User: The target is a DUF5655 domain-containing protein from Planococcus. What is its site like?

Target sequence: MEKNEREFFVAMPAVIPIYERLTDSISAVVPQVRLEVRKSQISFIGKRVFAAAWLPPRKIKGRPEHYLIVTLWLGHPLQSPRIAEAAPINPGRWANHVILANESEVDDELLGWIAEALKFSQH

Starting minibinder: MSFEEAREYFVAHFPSPEERAAAERHFDELRERYDAIKAAIGDDDPDALWDALEDAVDEVRREFDAEGLSSSTPHPFLFHGALDFLLDQ

Predicted structure:
Amino acid sequence: MEKNEREFFVAMPAVIPIYERLTDSISAVVPQVRLEVRKSQISFIGKRVFAAAWLPPRKIKGRPEHYLIVTLWLGHPLQSPRIAEAAPINPGRWANHVILANESEVDDELLGWIAEALKFSQH
Amino acid sequence: MSFEEAREYFVAHFPSPEERAAAERHFDELRERYDAIKAAIGDDDPDALWDALEDAVDEVRREFDAEGLSSSTPHPFLFHGALDFLLDQ
Repeated sequence: MEKNEREFFVAMPAVIPIYERLTDSISAVVPQVRLEVRKSQISFIGKRVFAAAWLPPRKIKGRPEHYLIVTLWLGHPLQSPRIAEAAPINPGRWANHVILANESEVDDELLGWIAEALKFSQH
Repeated sequence: MSFEEAREYFVAHFPSPEERAAAERHFDELRERYDAIKAAIGDDDPDALWDALEDAVDEVRREFDAEGLSSSTPHPFLFHGALDFLLDQ
């Protein structure tokens, strides 16, 4: 992890292993991916942003003590109990939020959704 | 999505009249900040625009949280969605 990535996780260092598995997995399937560290999110960028990782700004009842939020932009809401919320942004553009509480949740299903998000971002 | 549609979507997530009124005030403040930021920065510096909108959304979120209205609604996703909406305008 670069210095600015380490600084992003100061508020919740416990999720760093999840984030590192996520970035390693994305880089393996999207070799030209770029990371952009913003104040509120880390963006995964192909030609355009296709996914982001971010931290909960406050504790929410019923959620894990420590978790990473991954957002995937698609032309539709995903149909899965793993989607914590699917929000319409504009006609044909949805933000799908996934909660990751452990490294094993960075799996083939999530990576399949990330690949769809990459494909969506290029059109 | 128009600003009016985005406002309606945002406010509809809150179950009580008190929470919805607070959501209305804060969304309207966010719209005012968006107009000012867009007028000052325009589209010529996308990074500066992103940074300014990110700051505005985060500050409005903090002001909303400071009202102490307990809600089970996952409003952090709504503020993230608001940023996405503004960046798409």

Reply: The target's strands present Trp54, Ile69, Trp73, Glu85 and His97, bordered by loops carrying the basic Arg38, Lys39, Arg58 and Arg63. The 89-residue binder meets this surface mainly through helices 3 and 4. All structures here are modeled, so every effect on binding is a prediction, not a measurement. Each trial is compared with the reference, the best design so far.

User: What do M1N, D47Y and W50D do?

Reply: The binder's Met1 touches target Ile89 and Asn90, while Asp47 and Trp50 in helix 3 meet target Arg38 through a salt bridge and packing. By the model, this variant is far less likely to bind. It has no reliable pose, so contacts cannot explain the loss.

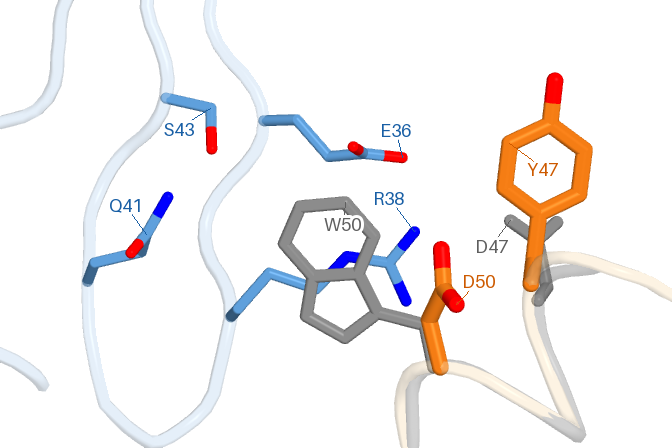
D47Y and W50D on the earlier pose near target Glu36 and Arg38, with old side chains gray, new ones orange and target residues blue. The close-ups each come from a single predicted structure, whose polar contacts are dashed; the text follows the consensus of the predictions, so the two can differ.

User: How about L78H and H80T in helix 4?

Reply: Leu78 grazes target Glu85; His80 hydrogen-bonds to target Gln41 and rests against Trp54, Thr71 and His97. Predicted binding becomes less likely. His78 bonds to target Glu85, but Thr80 hardly reaches target Trp54, so lost packing may outweigh the new bond.

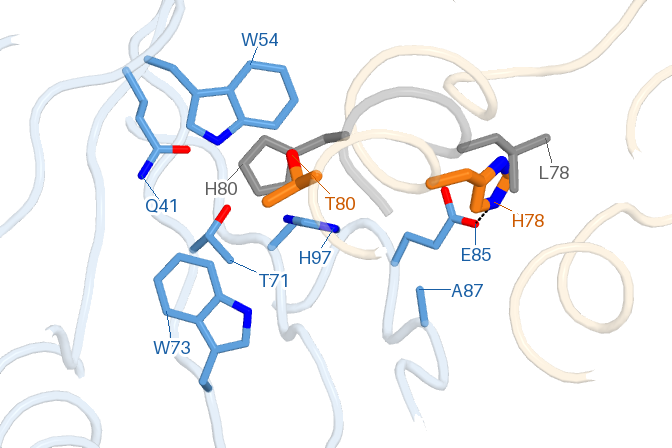
L78H and H80T with target Gln41, Trp54, Glu85 and His97.

User: And D51H with F77Y?

Reply: Asp51 in helix 3 pairs with target Arg38, and Phe77 in helix 4 nestles among target Trp54, Arg63, Ile69, Ala84, Glu85 and His97. The model finds binding much less likely and cannot place the binder confidently. Either removing the charge or burying a hydroxyl could be responsible.

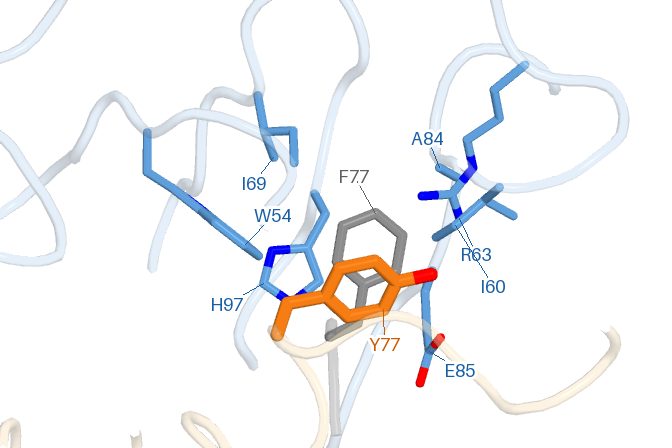
F77Y on the earlier pose, among target Trp54, Ile69 and His97.

User: What happens with M1Q, D47V and L83I?

Reply: Met1 lies against target Ile89, Asp47 pairs with target Arg38, and Leu83 in helix 4 brushes target Ser40. This design is predicted to be far less likely to bind. No dependable pose emerges. Binder positions 1 and 47 also change in the first trial, but neither is tested alone.

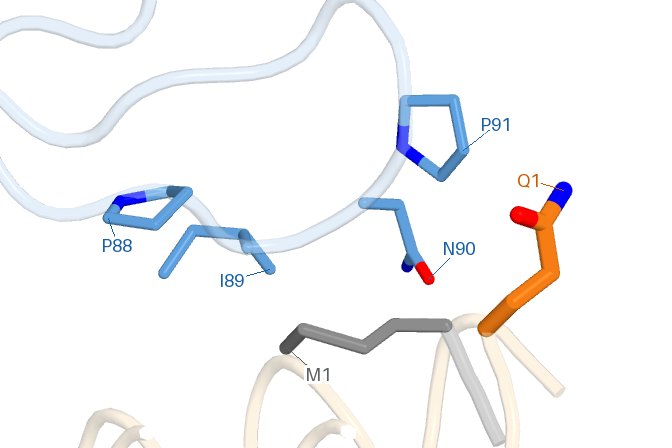
M1Q on the earlier pose, beside target Ile89 and Asn90.

User: What about K38R?

Reply: The binder's Lys38, in helix 2, has no lasting target contact. The model rates binding about as likely as before, and the reference stays. Arginine makes no steady contact either, consistent with a conservative swap outside the interface.

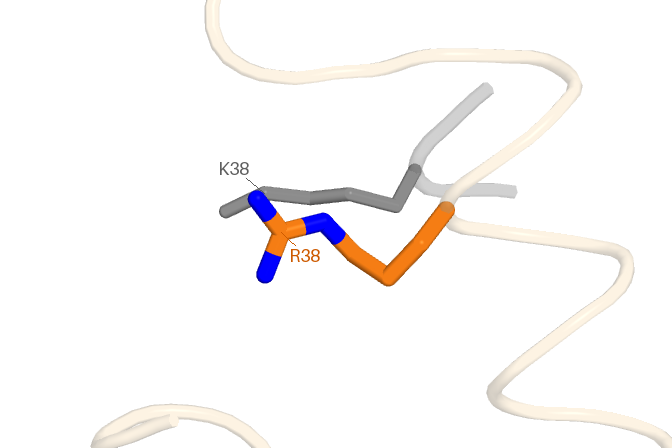
K38R, with no target residue close enough to draw.

User: How does H75Y fare?

Reply: His75 in helix 4 packs against target Arg58 and hydrogen-bonds to it. The variant is more likely to bind, by the model, and becomes the reference. Tyr75 keeps the packing without the bond. Elsewhere, binder Tyr9 and His13 gain hydrogen bonds to target Glu85, and binder Phe77 reaches target Ile99. The larger ring may seat the whole binder better.

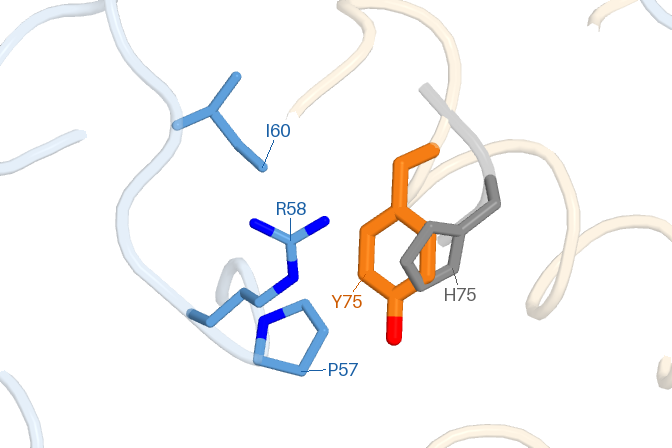
H75Y beside target Pro57, Arg58 and Ile60.

User: What does H80N do?

Reply: His80 bonds to target Gln41 and touches Trp54, Thr71 and His97. Modeled binding becomes far less likely. Asn80 retains only target Trp54, and binder Thr73 loses its backbone bond to target Arg63. In this setting, the smaller amide apparently leaves the ring's contacts unreplaced.

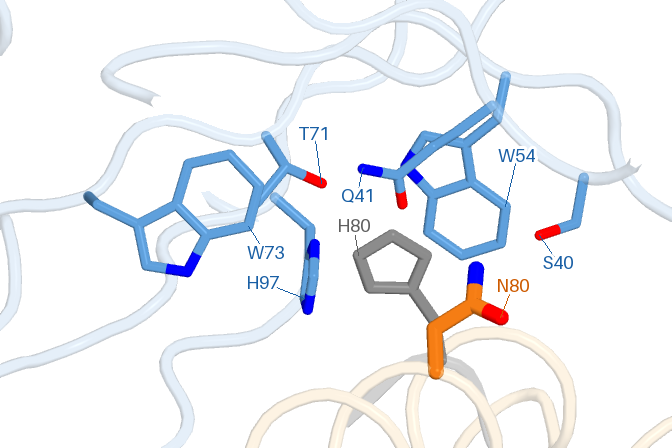
H80N with target Gln41, Trp54, Thr71 and His97.

User: And Y9R with Q89L?

Reply: Tyr9 in helix 1 bonds to target Glu85 and covers Ala87 and Pro88; the binder's terminal Gln89 skims target Asn90. The pair is much less likely to bind, according to the model. Arg9 keeps only target Pro88, and Leu89 has no stable contact. Losing tyrosine's ring and hydroxyl is a plausible cause, though not isolated.

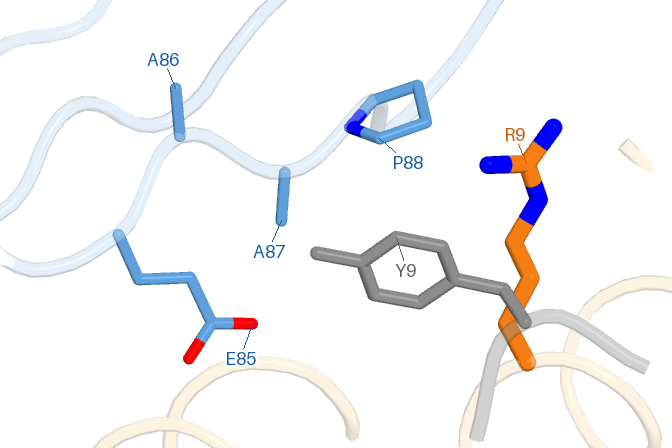
Y9R near target Glu85, Ala87 and Pro88.

User: What comes of H13R, D47W and W50E?

Reply: His13 in helix 1 bonds to target Glu85, while Asp47 and Trp50 engage target Arg38. The prediction is that binding is less likely. Arg13 and Glu50 form salt bridges with target Glu85 and Arg38 respectively, but Trp47 makes little contact, and binder Asp84 loses its bridge to target Arg93. The new charge pairs seemingly fail to repay the losses.

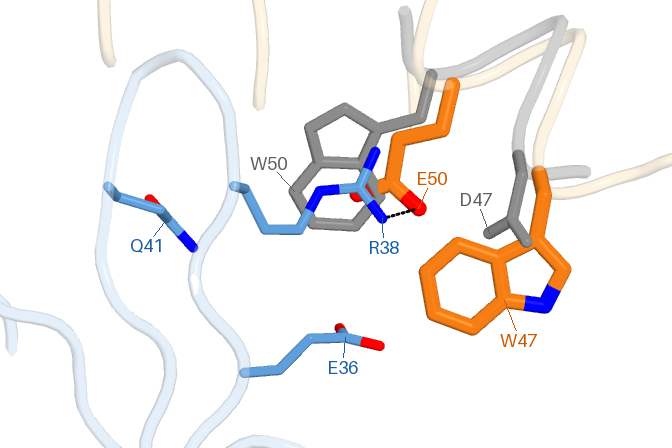
D47W and W50E near target Glu36, Arg38 and Gln41.

User: What about E54L?

Reply: The binder's Glu54, in helix 3, leans on target Lys39 and hydrogen-bonds to the side chain and backbone of Ser40. With leucine, the model makes binding far less likely. There is no trustworthy pose, possibly because leucine cannot accept the hydrogen bonds that hold this target loop.

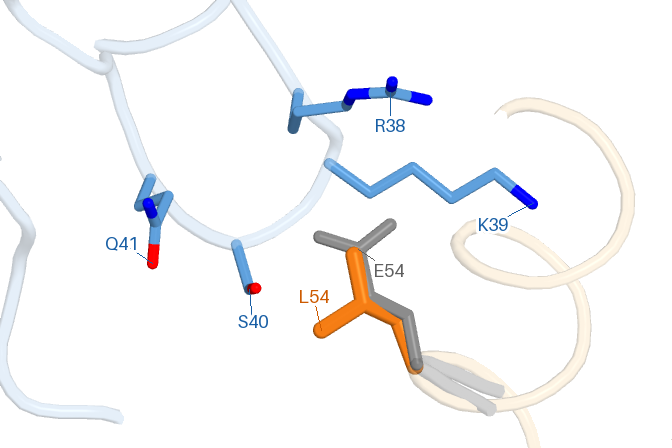
E54L on the earlier pose, beside target Lys39 and Ser40.

User: How do S70D, H80N and G81D fare together?

Reply: Ser70, in a loop, grazes target Arg58. His80 contacts target Gln41, Trp54, Thr71 and His97, and its neighbor Gly81 just reaches target Ile89. This combination is more likely to bind in the model, and all three mutations enter the reference. Asp70 has no steady contact, and Asn80 again touches only target Trp54. Asp81 packs against target Ala87 and bonds to His97, despite the like charge of nearby Glu85. Since H80N alone is unfavorable, its companions appear to compensate, perhaps through Asp81 engaging target His97.

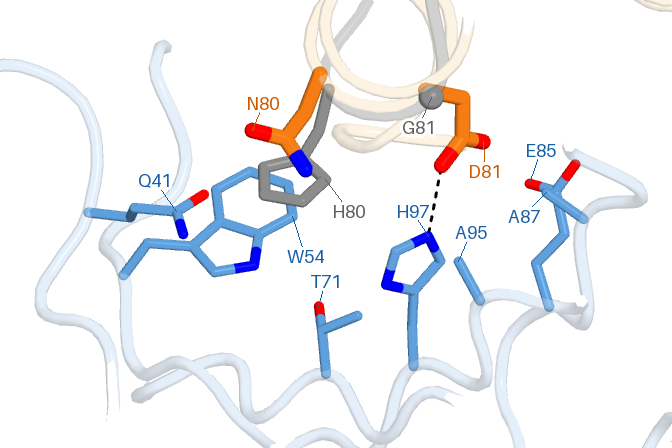
H80N and G81D with target Trp54, Glu85, Ala87 and His97.

User: What does F77R do?

Reply: Phe77 sits among target Trp54, Ile69, Ala84, Glu85, His97 and Ile99. Binding is far less likely, the model predicts. Arg77 bonds to target Gln41 and keeps Trp54 and His97 but leaves the others. A charged side chain probably suits this largely nonpolar patch poorly.

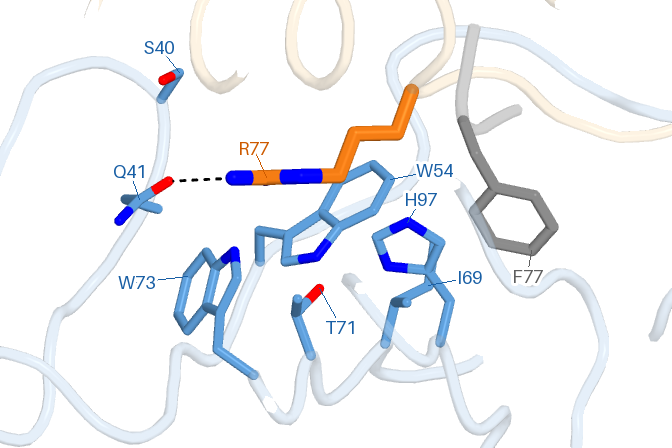
F77R with target Gln41, Trp54, Ile69 and His97.

User: And W50Y with P74S?

Reply: Trp50 lies against target Arg38, and the binder's loop residue Pro74 brushes target Arg63. The model judges this variant more likely to bind, so both mutations carry forward. Tyr50 preserves the packing, Ser74 hydrogen-bonds to target Glu85, and binder Thr73 now touches target Gly62. The added bond or a freer loop may help, though the mutations' effects cannot be separated.

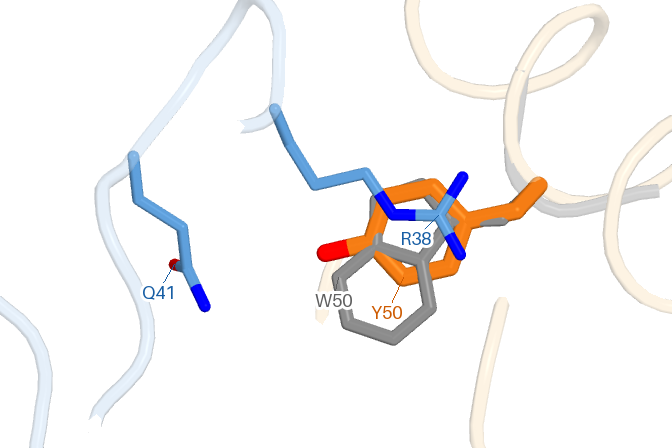
W50Y beside target Arg38 and Gln41.

User: What happens with E54L, Y75M and P76K?

Reply: Glu54 bonds to target Lys39 and Ser40. In helix 4, Tyr75 and Pro76 both touch target Ile60, and the tyrosine also covers target Arg58. These mutations leave the design far less likely to bind, by the model. It lacks a reliable pose. E54L is already damaging alone, so this says little about the other two.

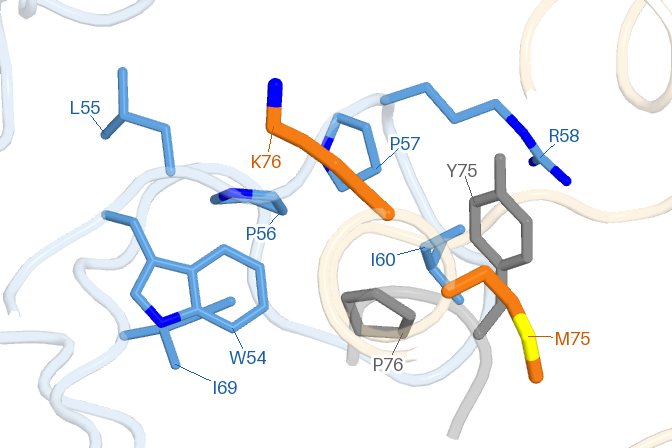
Y75M and P76K on the earlier pose, near target Pro57, Arg58 and Ile60.

User: How about D88M?

Reply: Asp88 in helix 4 bonds to target Asn90 and pairs with Arg93. The predicted likelihood of binding is essentially unchanged, and the reference keeps aspartate. Met88 packs against target Arg93, which also loses its bridge to binder Asp84. Packing may offset the lost polar contacts.

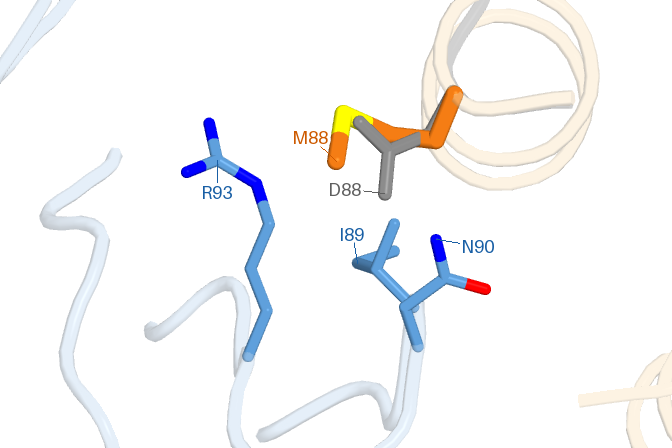
D88M near target Ile89, Asn90 and Arg93.

User: What about F77N?

Reply: Phe77 covers the target patch around Trp54, Ile69, Ala84 and Ile99. Asparagine makes binding much less likely in the model. It touches only target Trp54 and His97, and binder Tyr75 loses target Ile60. As with arginine, the likely problem is lost hydrophobic packing.

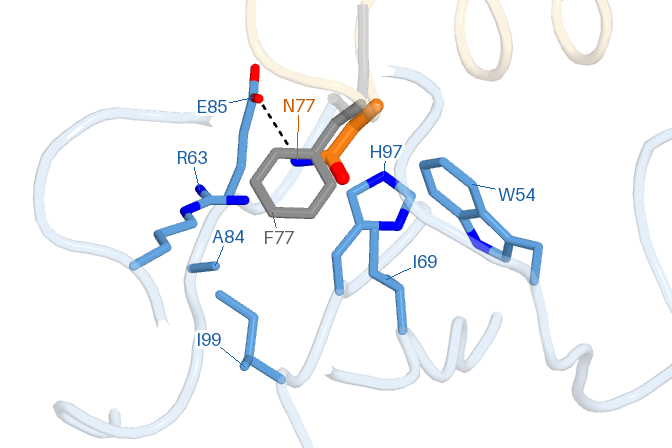
F77N among target Trp54, Ile69, His97 and Ile99.

User: And D47E with T73M?

Reply: Asp47 pairs with target Arg38; the binder's loop residue Thr73 touches target Gly62 and makes a backbone bond to Arg63. The computed result is a design far less likely to bind. Glu47 has no steady contact, while Met73 meets target Arg63, Ile69, Ala84, Glu85 and His97. The lost salt bridge may matter, or methionine may intrude on the patch that binder Phe77 uses.

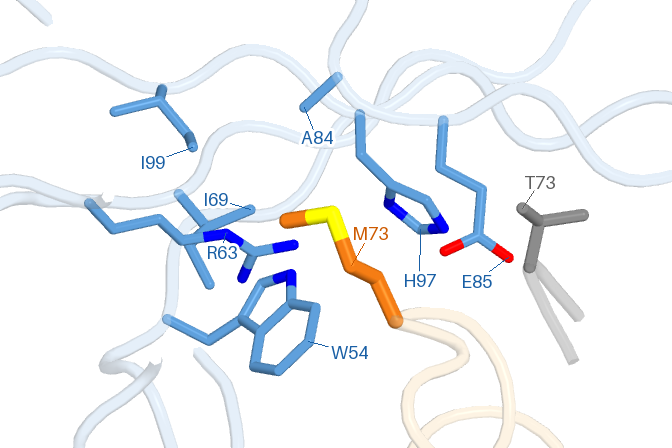
T73M with the old binder laid onto the new pose, near target Arg63, Ile69, Glu85 and His97.

User: Which design is best overall?

Reply: The one carrying W50Y, S70D, P74S, H75Y, H80N and G81D. By the model, it is far more likely to bind than the start, and its interface is confidently predicted.

Final sequence: MSFEEAREYFVAHFPSPEERAAAERHFDELRERYDAIKAAIGDDDPDALYDALEDAVDEVRREFDAEGLDSSTSYPFLFNDALDFLLDQ

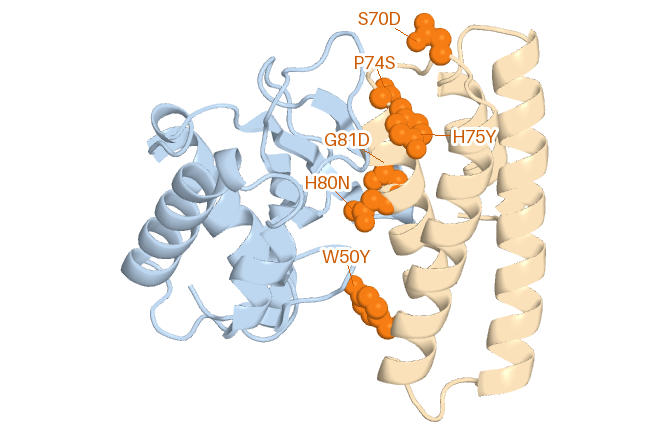
The final complex, with the target pale blue, the binder pale orange and side chains that differ from the start as orange spheres.

User: What does this target want from a binder?

Reply: The predictions most clearly favor phenylalanine at binder position 77, against the target's Trp54, Ile69 and Ile99, and glutamate at binder position 54, bonding to the target's Lys39 and Ser40. They also favor tyrosine at 75, against target Arg58.

Around these, the best design meets the target's basic residues with acids at binder positions 47, 51, 55, 65 and 84, plus an aromatic ring at 50. Its Tyr9, His13 and Ser74 offer hydrogen bonds to target Glu85, and its Asp81 engages target His97. Those preferences rest on contacts and combined mutations, so they are less certain. Binder position 38 tolerates arginine, and 88 methionine.

The predictions argue against polar or charged replacements for binder Phe77, leucine at 54, and shrinking binder His80 without compensating changes. Every variant replacing binder Asp47 also fares worse in the model, although none changes it alone.